A tyrosine on one helix of the target, a bacterial AMMECR1 domain-containing protein, offered both an aromatic ring for packing and a hydroxyl for hydrogen bonding. Beside it, a largely hydrophobic surface ran across helices and strands. The starting design, a 93-residue minibinder, covered this site mainly with its second and third helices.

Target sequence: MRAAGAAFVSLHRGGDLRGCIGSLEPEGPLYRDVMANAVNAAFHDGRFHPVEAAELATLTIEISVLTRPRPVAGPEAFEVGRHGVLLEKGGRQAVFLPQVAPAQGWDRETTLSNLARKAGLRADDWRRGARLSIFTATVFSDRDPHAAG

Starting binder sequence: DYLRDKFIKFYSKYFKGFDYSSPEGRELFIGLRAALEFVFKYLIPDPEEFFEVFEDLKEYFKDFLKRNGLLSDDFDEDFDEFLETLFEYELPQ

Predicted structure:
């Protein structure tokens, strides 16, 4: 069995995000975590109303399987476009998945500054006294890339 | 899309008395669909682990149906048949 990682589940409808939930520290088998995250993405993502019966046939399910985050000595180990990144400082934490920074066009420093803000910290708090960890992700989707012609 | 349609057909046989307007029915449908996608697309290279996961999912599904009065005597055979269909379509032998 592969070393336990984490999984995020993203739901899309018509190409638009409909929900996305995951955890970095799952307990038990990863496929069970995927089940729970899919349910939470559909019904307990506060950005969206719960999924209705009429939507079920049109949802696309995307699963991102993450390696375990590993601590790094400094920010130079974080490669935009390859890694997701976790920042921890003073009991606060935040995470960006690997696709976030490229989608925004952010470089390393911009990404880490935005990550600090996401954690409720000052933008420069990643520079000192922060623990940075990196991970990678493999993405699976049930969407046919040529569908919808 | 073919696998999604097969899953819906299998699911409908065992959940036709289960109300999709209920959150519990929708939760089971979405959760199990996501688990099957993960298993088929992530775990395929390890056949021994794949078998163990599917036996666990089968028992989970069976227990759920039993608690809701929906379990039929044919369930084990039907689930194994459904699984074989998925193997023939998605998995190399």
């Amino acid at each position: 069995m592969r070393a336990a990682g984490a999984a995020f589940v993203s739901l899309h409808r018509g190409g638009d995000l409909r929900g996305c939930i995951g955890s970095l520290e799952p307990e038990g088998p990863l496929y069970r975590d995927v089940m729970a995250n899919a349910v939470n993405a559909a019904f307990h993502d506060g950005r969206f109303h719960p999924v209705e019966a009429a939507e079920l046939a049109t949802l696309t399910i995307e699963i991102s399987v993450l390696t375990r985050p590993r601590p790094v000595a400094g920010p130079e180990a974080f490669e935009v476009g390859r890694h997701g990144v976790l920042l921890e400082k003073g009991g606060r934490q935040a995470v960006f998945l690997p696709q976030v920074a490229p989608a925004q066009g952010w470089d390393r420093e911009t990404t880490l500054s935005n990550l600090a803000r996401k954690a409720g910290l000052r933008a420069d708090d990643w520079r000192r006294g922060a623990r940075l960890s990196i991970f990678t992700a493999t993405v699976f989707s049930d969407r046919d890339p040529h569908a919808a012609g | 899309d073919y696998l999604r349609d097969k899953f819906i057909k299998f699911y409908s046989k065992y959940f036709k008395g289960f109300d999709y307007s209920s959150p519990e029915g929708r939760e089971l449908f979405i959760g199990l669909r996501a688990a099957l996608e993960f298993v088929f697309k992530y775990l395929i290279p390890d056949p021994e682990e794949f078998f163990e996961v599917f036996e666990d999912l089968k028992e989970y599904f069976k227990d759920f149906l039993k608690r809701n009065g929906l379990l039929s005597d044919d369930f084990d055979e039907d689930f194994d048949e459904f699984l074989e269909t998925l193997f023939e379509y998605e998995l190399p032998q």

All structures and effects on binding were computed rather than measured, reflecting how a structure prediction model judged the interface. Each candidate carried one or more swaps in the best binder so far, called the template, and was compared with it.

## Candidate 1: Glu27Lys

Glu27Lys was predicted to be an improvement. On the binder's second helix, glutamate and lysine both lay against target Val39 and Phe43, so the contacts did not explain why reversing the charge helped. This candidate became the template.

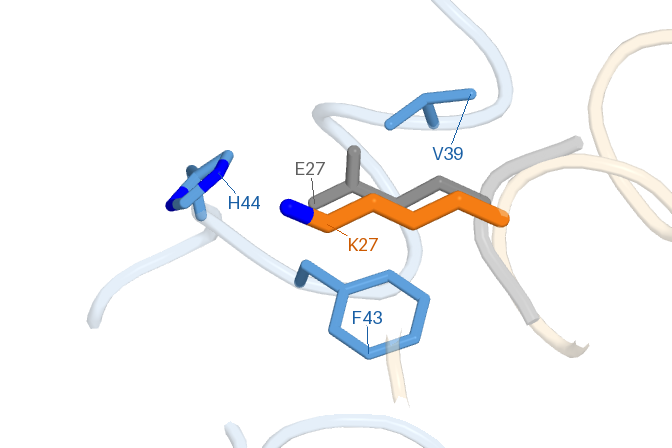
Glu27Lys beside target Val39, Phe43 and His44, with the old side chain in gray, the new one in orange and target residues in blue. Throughout, dashed lines are the polar contacts of just the one model drawn; only those that persist from model to model count as bonds in the text.

## Candidate 2: Ile44Phe

Adding Ile44Phe was expected to leave binding about the same. Neither side chain at this binder loop position made lasting contact with the target, so the larger ring apparently had nothing to engage. The swap was not kept.

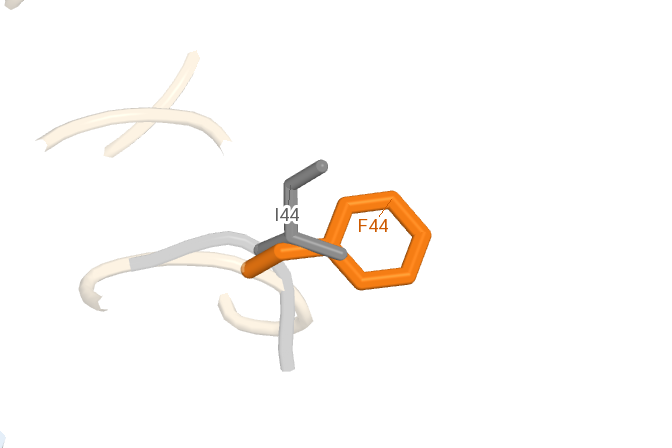
Ile44Phe, with no target residue near enough to be drawn.

## Candidate 3: Gly31Asp, Leu32Phe, Glu37Arg

By the model's reckoning, the variant with Gly31Asp, Leu32Phe and Glu37Arg bound far more weakly than the template. In the template's second helix, Gly31 grazed target Met35, Ala38 and Val39, Leu32 grazed target Met35, and Glu37 hydrogen-bonded to the backbone of target Ser141 and Asp142.

The variant could not be placed reliably and was dropped. Burying a charged aspartate against nonpolar residues may have been costly, but no swap could be singled out.

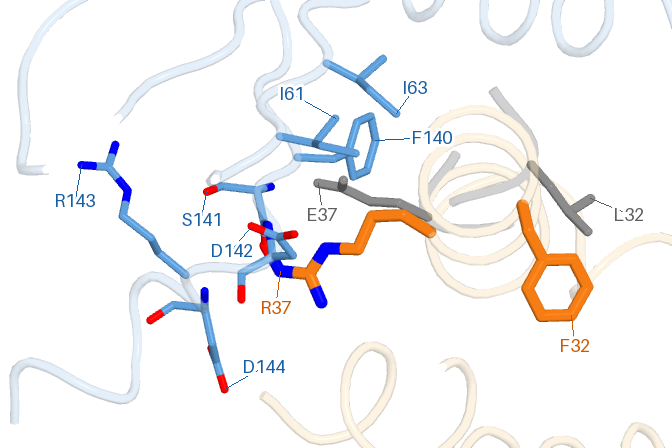
Glu37Arg and Leu32Phe, shown with target Ile61, Ile63 and Phe140 through Asp144.

## Candidate 4: Pro23Ile, Phe38Lys

Pro23Ile with Phe38Lys was a predicted setback. Binder Phe38, on the second helix, had nestled among target Leu30, Tyr31, Val34, Ile63 and Val65. The lysine instead reached target Ile61 and Ile63 and formed a salt bridge with target Asp142, while binder Arg33 lost its own bridge to that residue.

Binder Ile23 met target Phe43 more fully than proline had. Vacating the hydrophobic pocket probably outweighed these gains, although the swaps were not separated. Neither was kept.

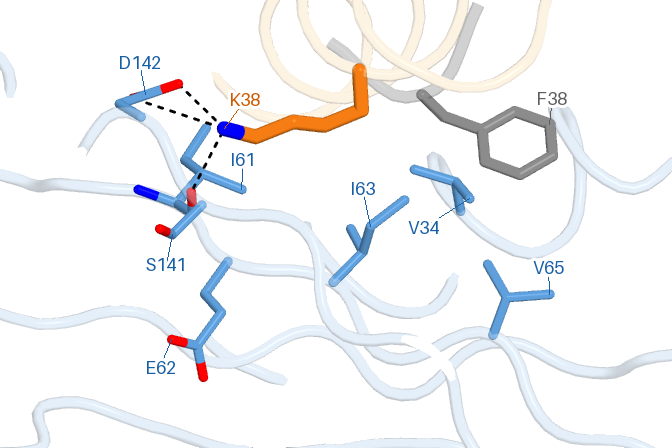
Phe38Lys with target residues including Val34, Ile61, Ile63, Val65 and Asp142.

## Candidate 5: Ala34Phe, Ala35Phe

Adding Ala34Phe and Ala35Phe was expected to weaken binding greatly. These second-helix alanines had rested against target Ile61 and Met35, respectively, and the variant yielded no dependable complex. The helix probably lay too close to the target to admit both rings, and the alanines stayed.

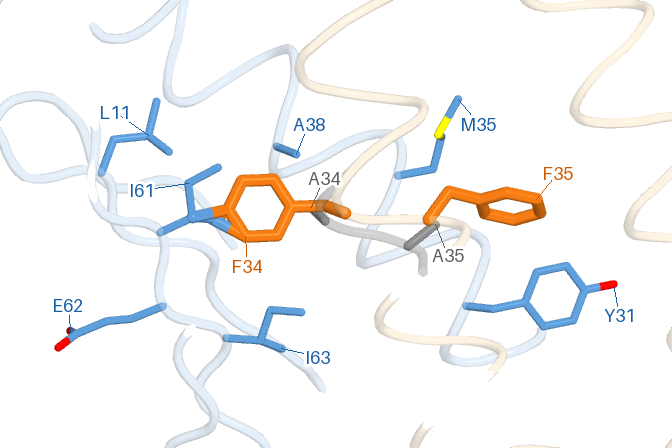
Ala34Phe and Ala35Phe with target residues including Tyr31, Met35, Ala38 and Ile61.

## Candidate 6: Arg26Phe

The model rated the Arg26Phe variant a much weaker binder than the template. Early in the second helix, Arg26 had stretched along target Phe43, Glu52, Ala53 and Leu56 and hydrogen-bonded to the backbone of target Val51. With phenylalanine, the binder's placement became uncertain, suggesting that a rigid ring could not follow the path of a flexible chain. The template was unchanged.

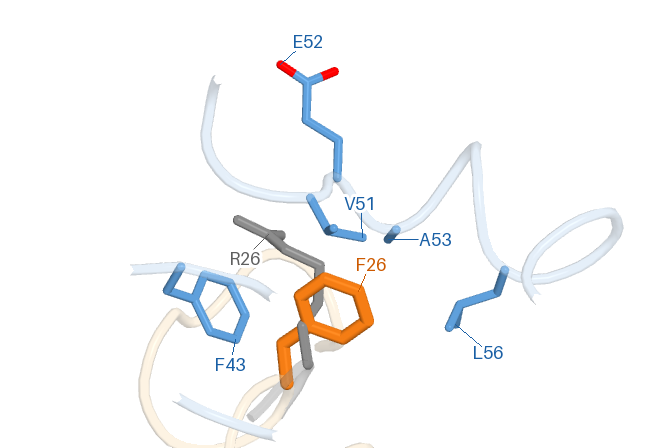
Arg26Phe with target Phe43, Val51, Glu52, Ala53 and Leu56.

## Candidate 7: Asp1Asn, Glu37Leu

Asp1Asn with Glu37Leu was computed to be a wash. Both removed a pairing of like charges, between binder Asp1 and target Asp144 and between binder Glu37 and target Asp142. The N-terminal asparagine hydrogen-bonded to the backbone of target Asp142, and the leucine added packing against target Ile61 and Phe140.

However, binder positions 37 and 41 lost their hydrogen bonds to the target backbone, perhaps cancelling the gains. The pair was not adopted.

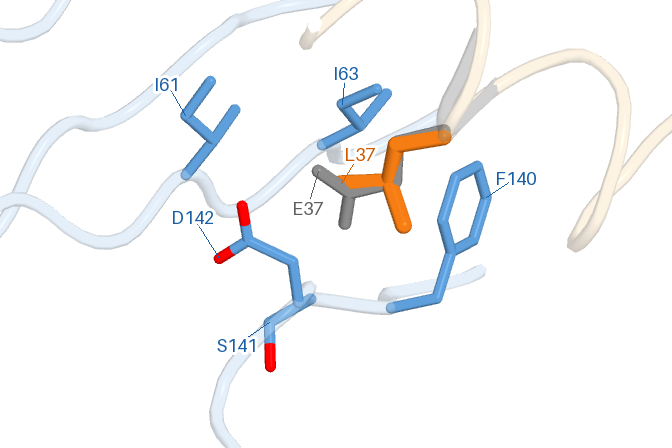
Glu37Leu with target Ile61, Ile63, Phe140, Ser141 and Asp142.

## Candidate 8: Pro23Lys, Glu37Arg

Introducing Pro23Lys and Glu37Arg was expected to make binding weaker. On the second helix, Lys23 leaned on target Phe43, while Arg37 touched target Ile63 and Asp142 without forming a salt bridge. Hydrogen bonds from binder positions 37 and 41 to the target backbone disappeared, as did one from binder Arg33. The pair seemed to give up polar contacts for little new packing, and it was dropped.

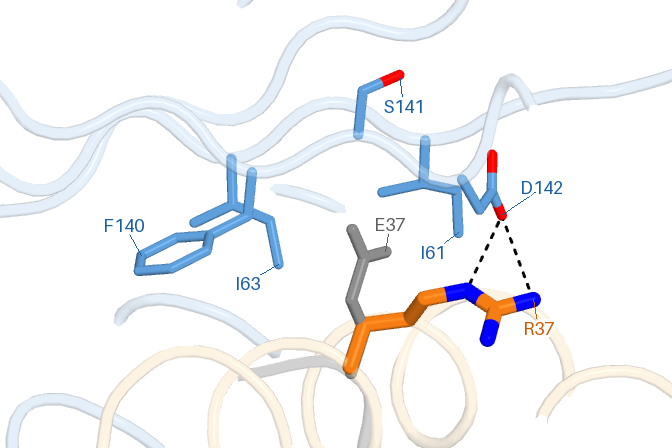
Glu37Arg with target Ile61, Ile63, Phe140, Ser141 and Asp142.

## Candidate 9: Asp1Asn, Ala34Gln

As modelled, the variant with Asp1Asn and Ala34Gln bound far more weakly than the template. No reliable arrangement emerged, and neither swap was retained. Because Asp1Asn had been tolerated in candidate 7, the likelier cause was glutamine, a longer, polar side chain where alanine had fitted against target Ile61.

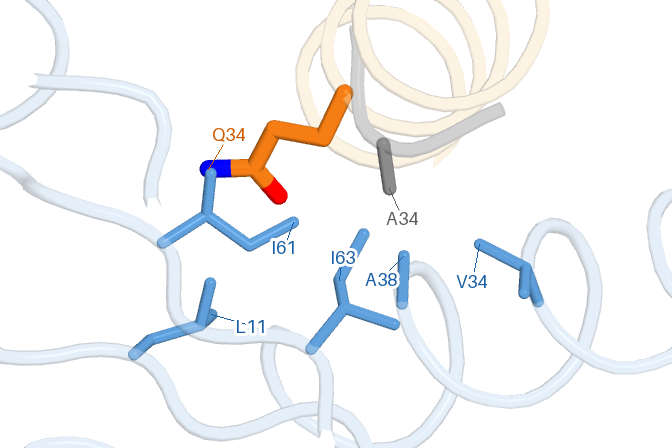
Ala34Gln with target Leu11, Val34, Ala38, Ile61 and Ile63.

## Candidate 10: Glu37Leu, Leu43Pro

Glu37Leu with Leu43Pro was a predicted improvement. Binder Leu37 traded hydrogen bonds to the target backbone for contact with target Ile61, kept its hold on target Ile63, and removed a negative charge beside target Asp142. Binder loop position 43 had no persistent target contact before or after.

Since Glu37Leu had been part of a neutral pair in candidate 7, proline may have helped by stiffening the loop, though the contacts did not settle this. Both swaps entered the template.

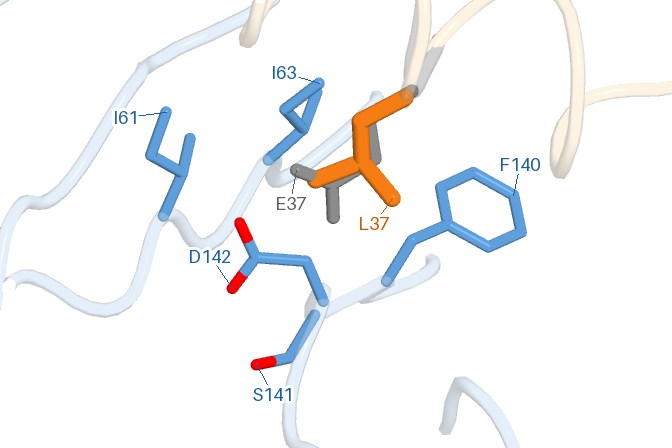
Glu37Leu beside target Ile61, Ile63 and Phe140 through Asp142.

## Candidate 11: Arg26Met, Gly31Ala, Pro92Ser

Adding Arg26Met, Gly31Ala and Pro92Ser was expected to tighten binding. Binder Met26 lost arginine's hydrogen bond, but its flexible chain still lay along target Phe43, Ala53 and Leu56. Binder Ala31 settled against target Met35, which glycine had only brushed, and alanine also generally steadies a helix.

Nearby, binder Ile30 shifted from target Ala42, Val51 and Leu56 toward Leu11 and Val39. Ser92, on the binder's fourth helix, stayed off the interface. The benefit could not be assigned to one swap, and all three were carried forward.

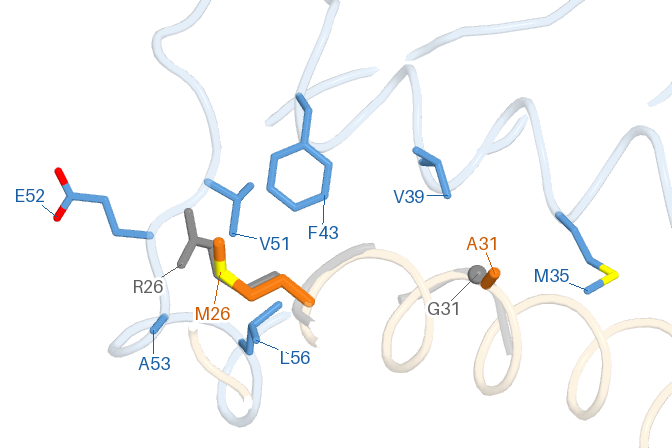
Arg26Met and Gly31Ala with target residues including Met35, Val39, Phe43, Ala53 and Leu56.

## Candidate 12: Lys41Glu, Ile44Phe, Asp56Gly

In the model's estimate, the variant with Lys41Glu, Ile44Phe and Asp56Gly was a far weaker binder than the template. Asp56, on the binder's third helix, had hydrogen-bonded to target Tyr31 and formed a salt bridge with target Arg32. Glycine did neither.

Binder Glu41 kept lysine's contact with target Phe140 but brought negative charge toward an acidic stretch of the target, while binder Phe44 remained unengaged. The changes at 41 and 56 could both have contributed, and the template stood.

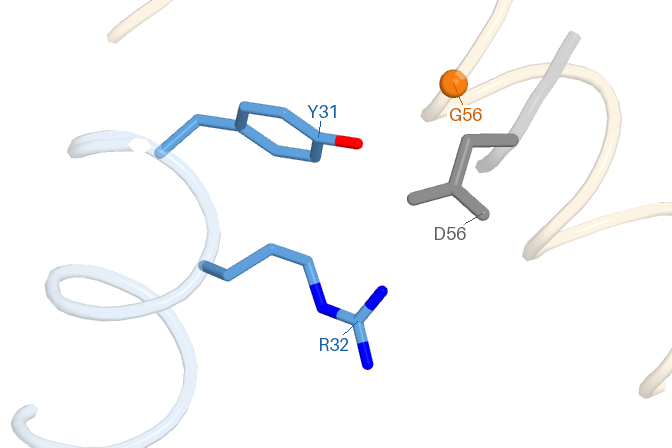
Asp56Gly with target Tyr31 and Arg32.

## Candidate 13: Arg4Leu, Arg33Met, Tyr42His

Together, Arg4Leu, Arg33Met and Tyr42His were predicted to be a large setback. Binder Arg33 had tied the second helix to the backbone of target Leu56 and Leu59 and formed a salt bridge with target Asp142. Methionine, unable to make those bonds, merely skimmed target Ile61.

In the binder's first helix, position 4 lost touch with target Asp142, and in its loop, His42 kept target Val65 and Phe140 but lost Ala4. The loss of Arg33 was a plausible but unproven main cause. None of the swaps was kept.

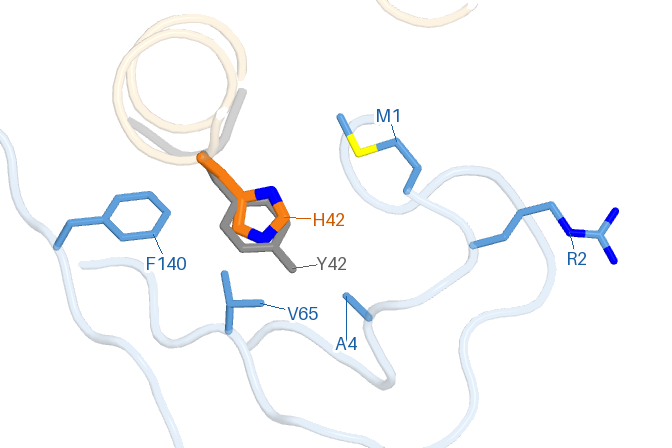
Tyr42His with target Met1, Arg2, Ala4, Val65 and Phe140.

## Candidate 14: Ile8Val, Lys27Gly, Val53Thr

Introducing Ile8Val, Lys27Gly and Val53Thr was expected to make binding much weaker. Val8, on the binder's first helix, no longer reached target Ala57, and binder Gly27 scarcely met target Val39 and Phe43. Third-helix Thr53 still touched target Tyr31, though with a more polar side chain. Lost packing and a helix loosened by glycine may have acted together. The candidate was discarded.

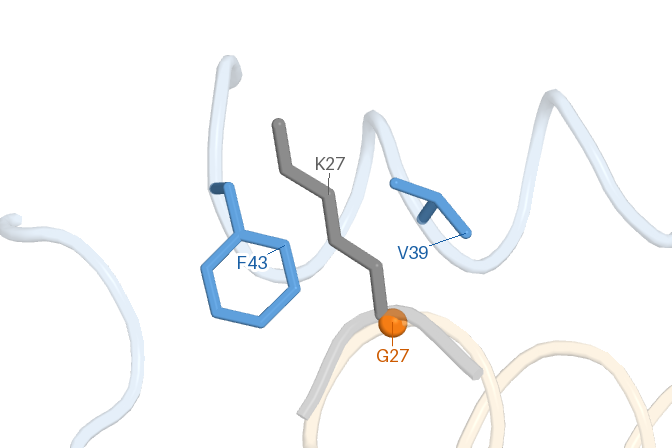
Lys27Gly with target Val39 and Phe43.

## Candidate 15: Asp56Gly

By the model's reckoning, the Asp56Gly variant bound more weakly than the template. The hydrogen bond to target Tyr31 and the salt bridge to target Arg32 again vanished, which probably explained the decline. It was milder than in candidate 12, implying an added cost there, more likely from Lys41Glu than from the previously neutral Ile44Phe. The binder kept Asp56.

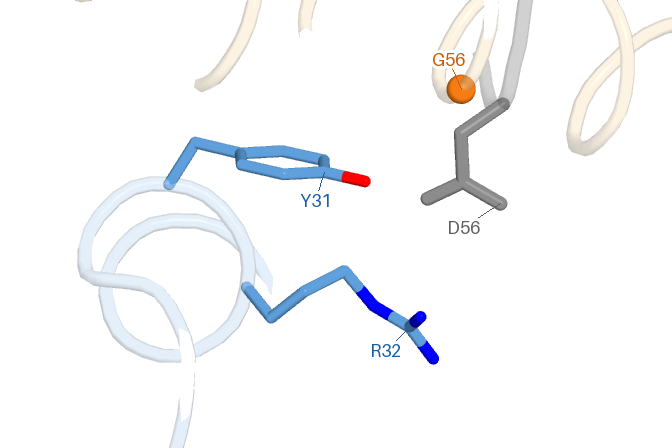
Asp56Gly beside target Tyr31 and Arg32.

## Candidate 16: Lys41Glu, Asp56Gly, Tyr60Phe

Combining Lys41Glu, Asp56Gly and Tyr60Phe was computed to be a major setback. Binder Gly56 again lacked aspartate's polar bonds, whereas binder Glu41 still met target Phe140 and third-helix Phe60 still met target Met35. Both candidates containing Lys41Glu fared worse than Asp56Gly alone, which suggested a penalty for that charge reversal without isolating it. The template was retained.

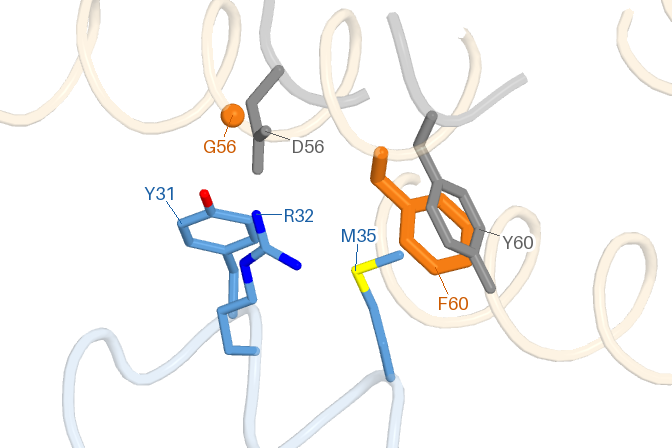
Asp56Gly and Tyr60Phe with target Tyr31, Arg32 and Met35.

## Final design

Candidate 11 was the best overall and was predicted to bind far better than the starting design. It carried Arg26Met, Glu27Lys, Gly31Ala, Glu37Leu, Leu43Pro and Pro92Ser.

Final binder sequence: DYLRDKFIKFYSKYFKGFDYSSPEGMKLFIALRAALLFVFKYPIPDPEEFFEVFEDLKEYFKDFLKRNGLLSDDFDEDFDEFLETLFEYELSQ

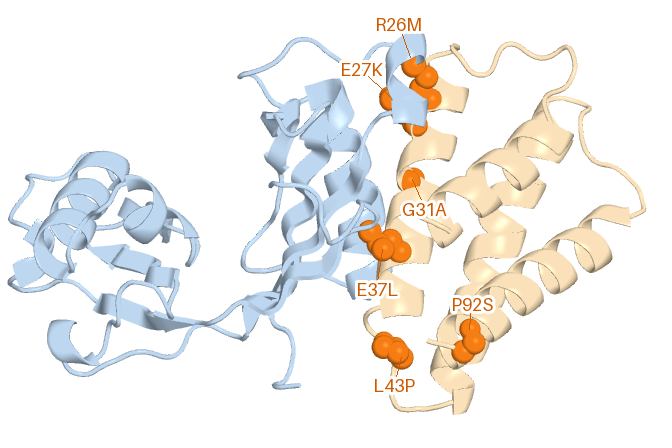
The final complex, with the target in pale blue, the binder in pale orange and side chains that differ from the start as orange spheres.

## What the predictions favored

The predictions favored a binder helix with a closely fitted, mostly nonpolar face. This meant an aromatic ring at position 38 for the pocket beside target Tyr31, aliphatic chains at 30 and 37, small residues at 31, 34 and 35, and long, flexible chains at 26 and 27 near target Phe43. Polar anchors flanked this face, with binder Arg33 holding the target backbone and Asp142, and binder Asp56 holding target Tyr31 and Arg32. Binder Lys41 and Tyr42 covered target Phe140.

The clearest changes to avoid in the binder were phenylalanine at 26 and glycine at 56, each tested alone. Combined swaps also argued, less directly, against bulk at 34 and 35, charge at 31 or 38, arginine at 37, glutamate at 41, glycine at 27 and the loss of Arg33.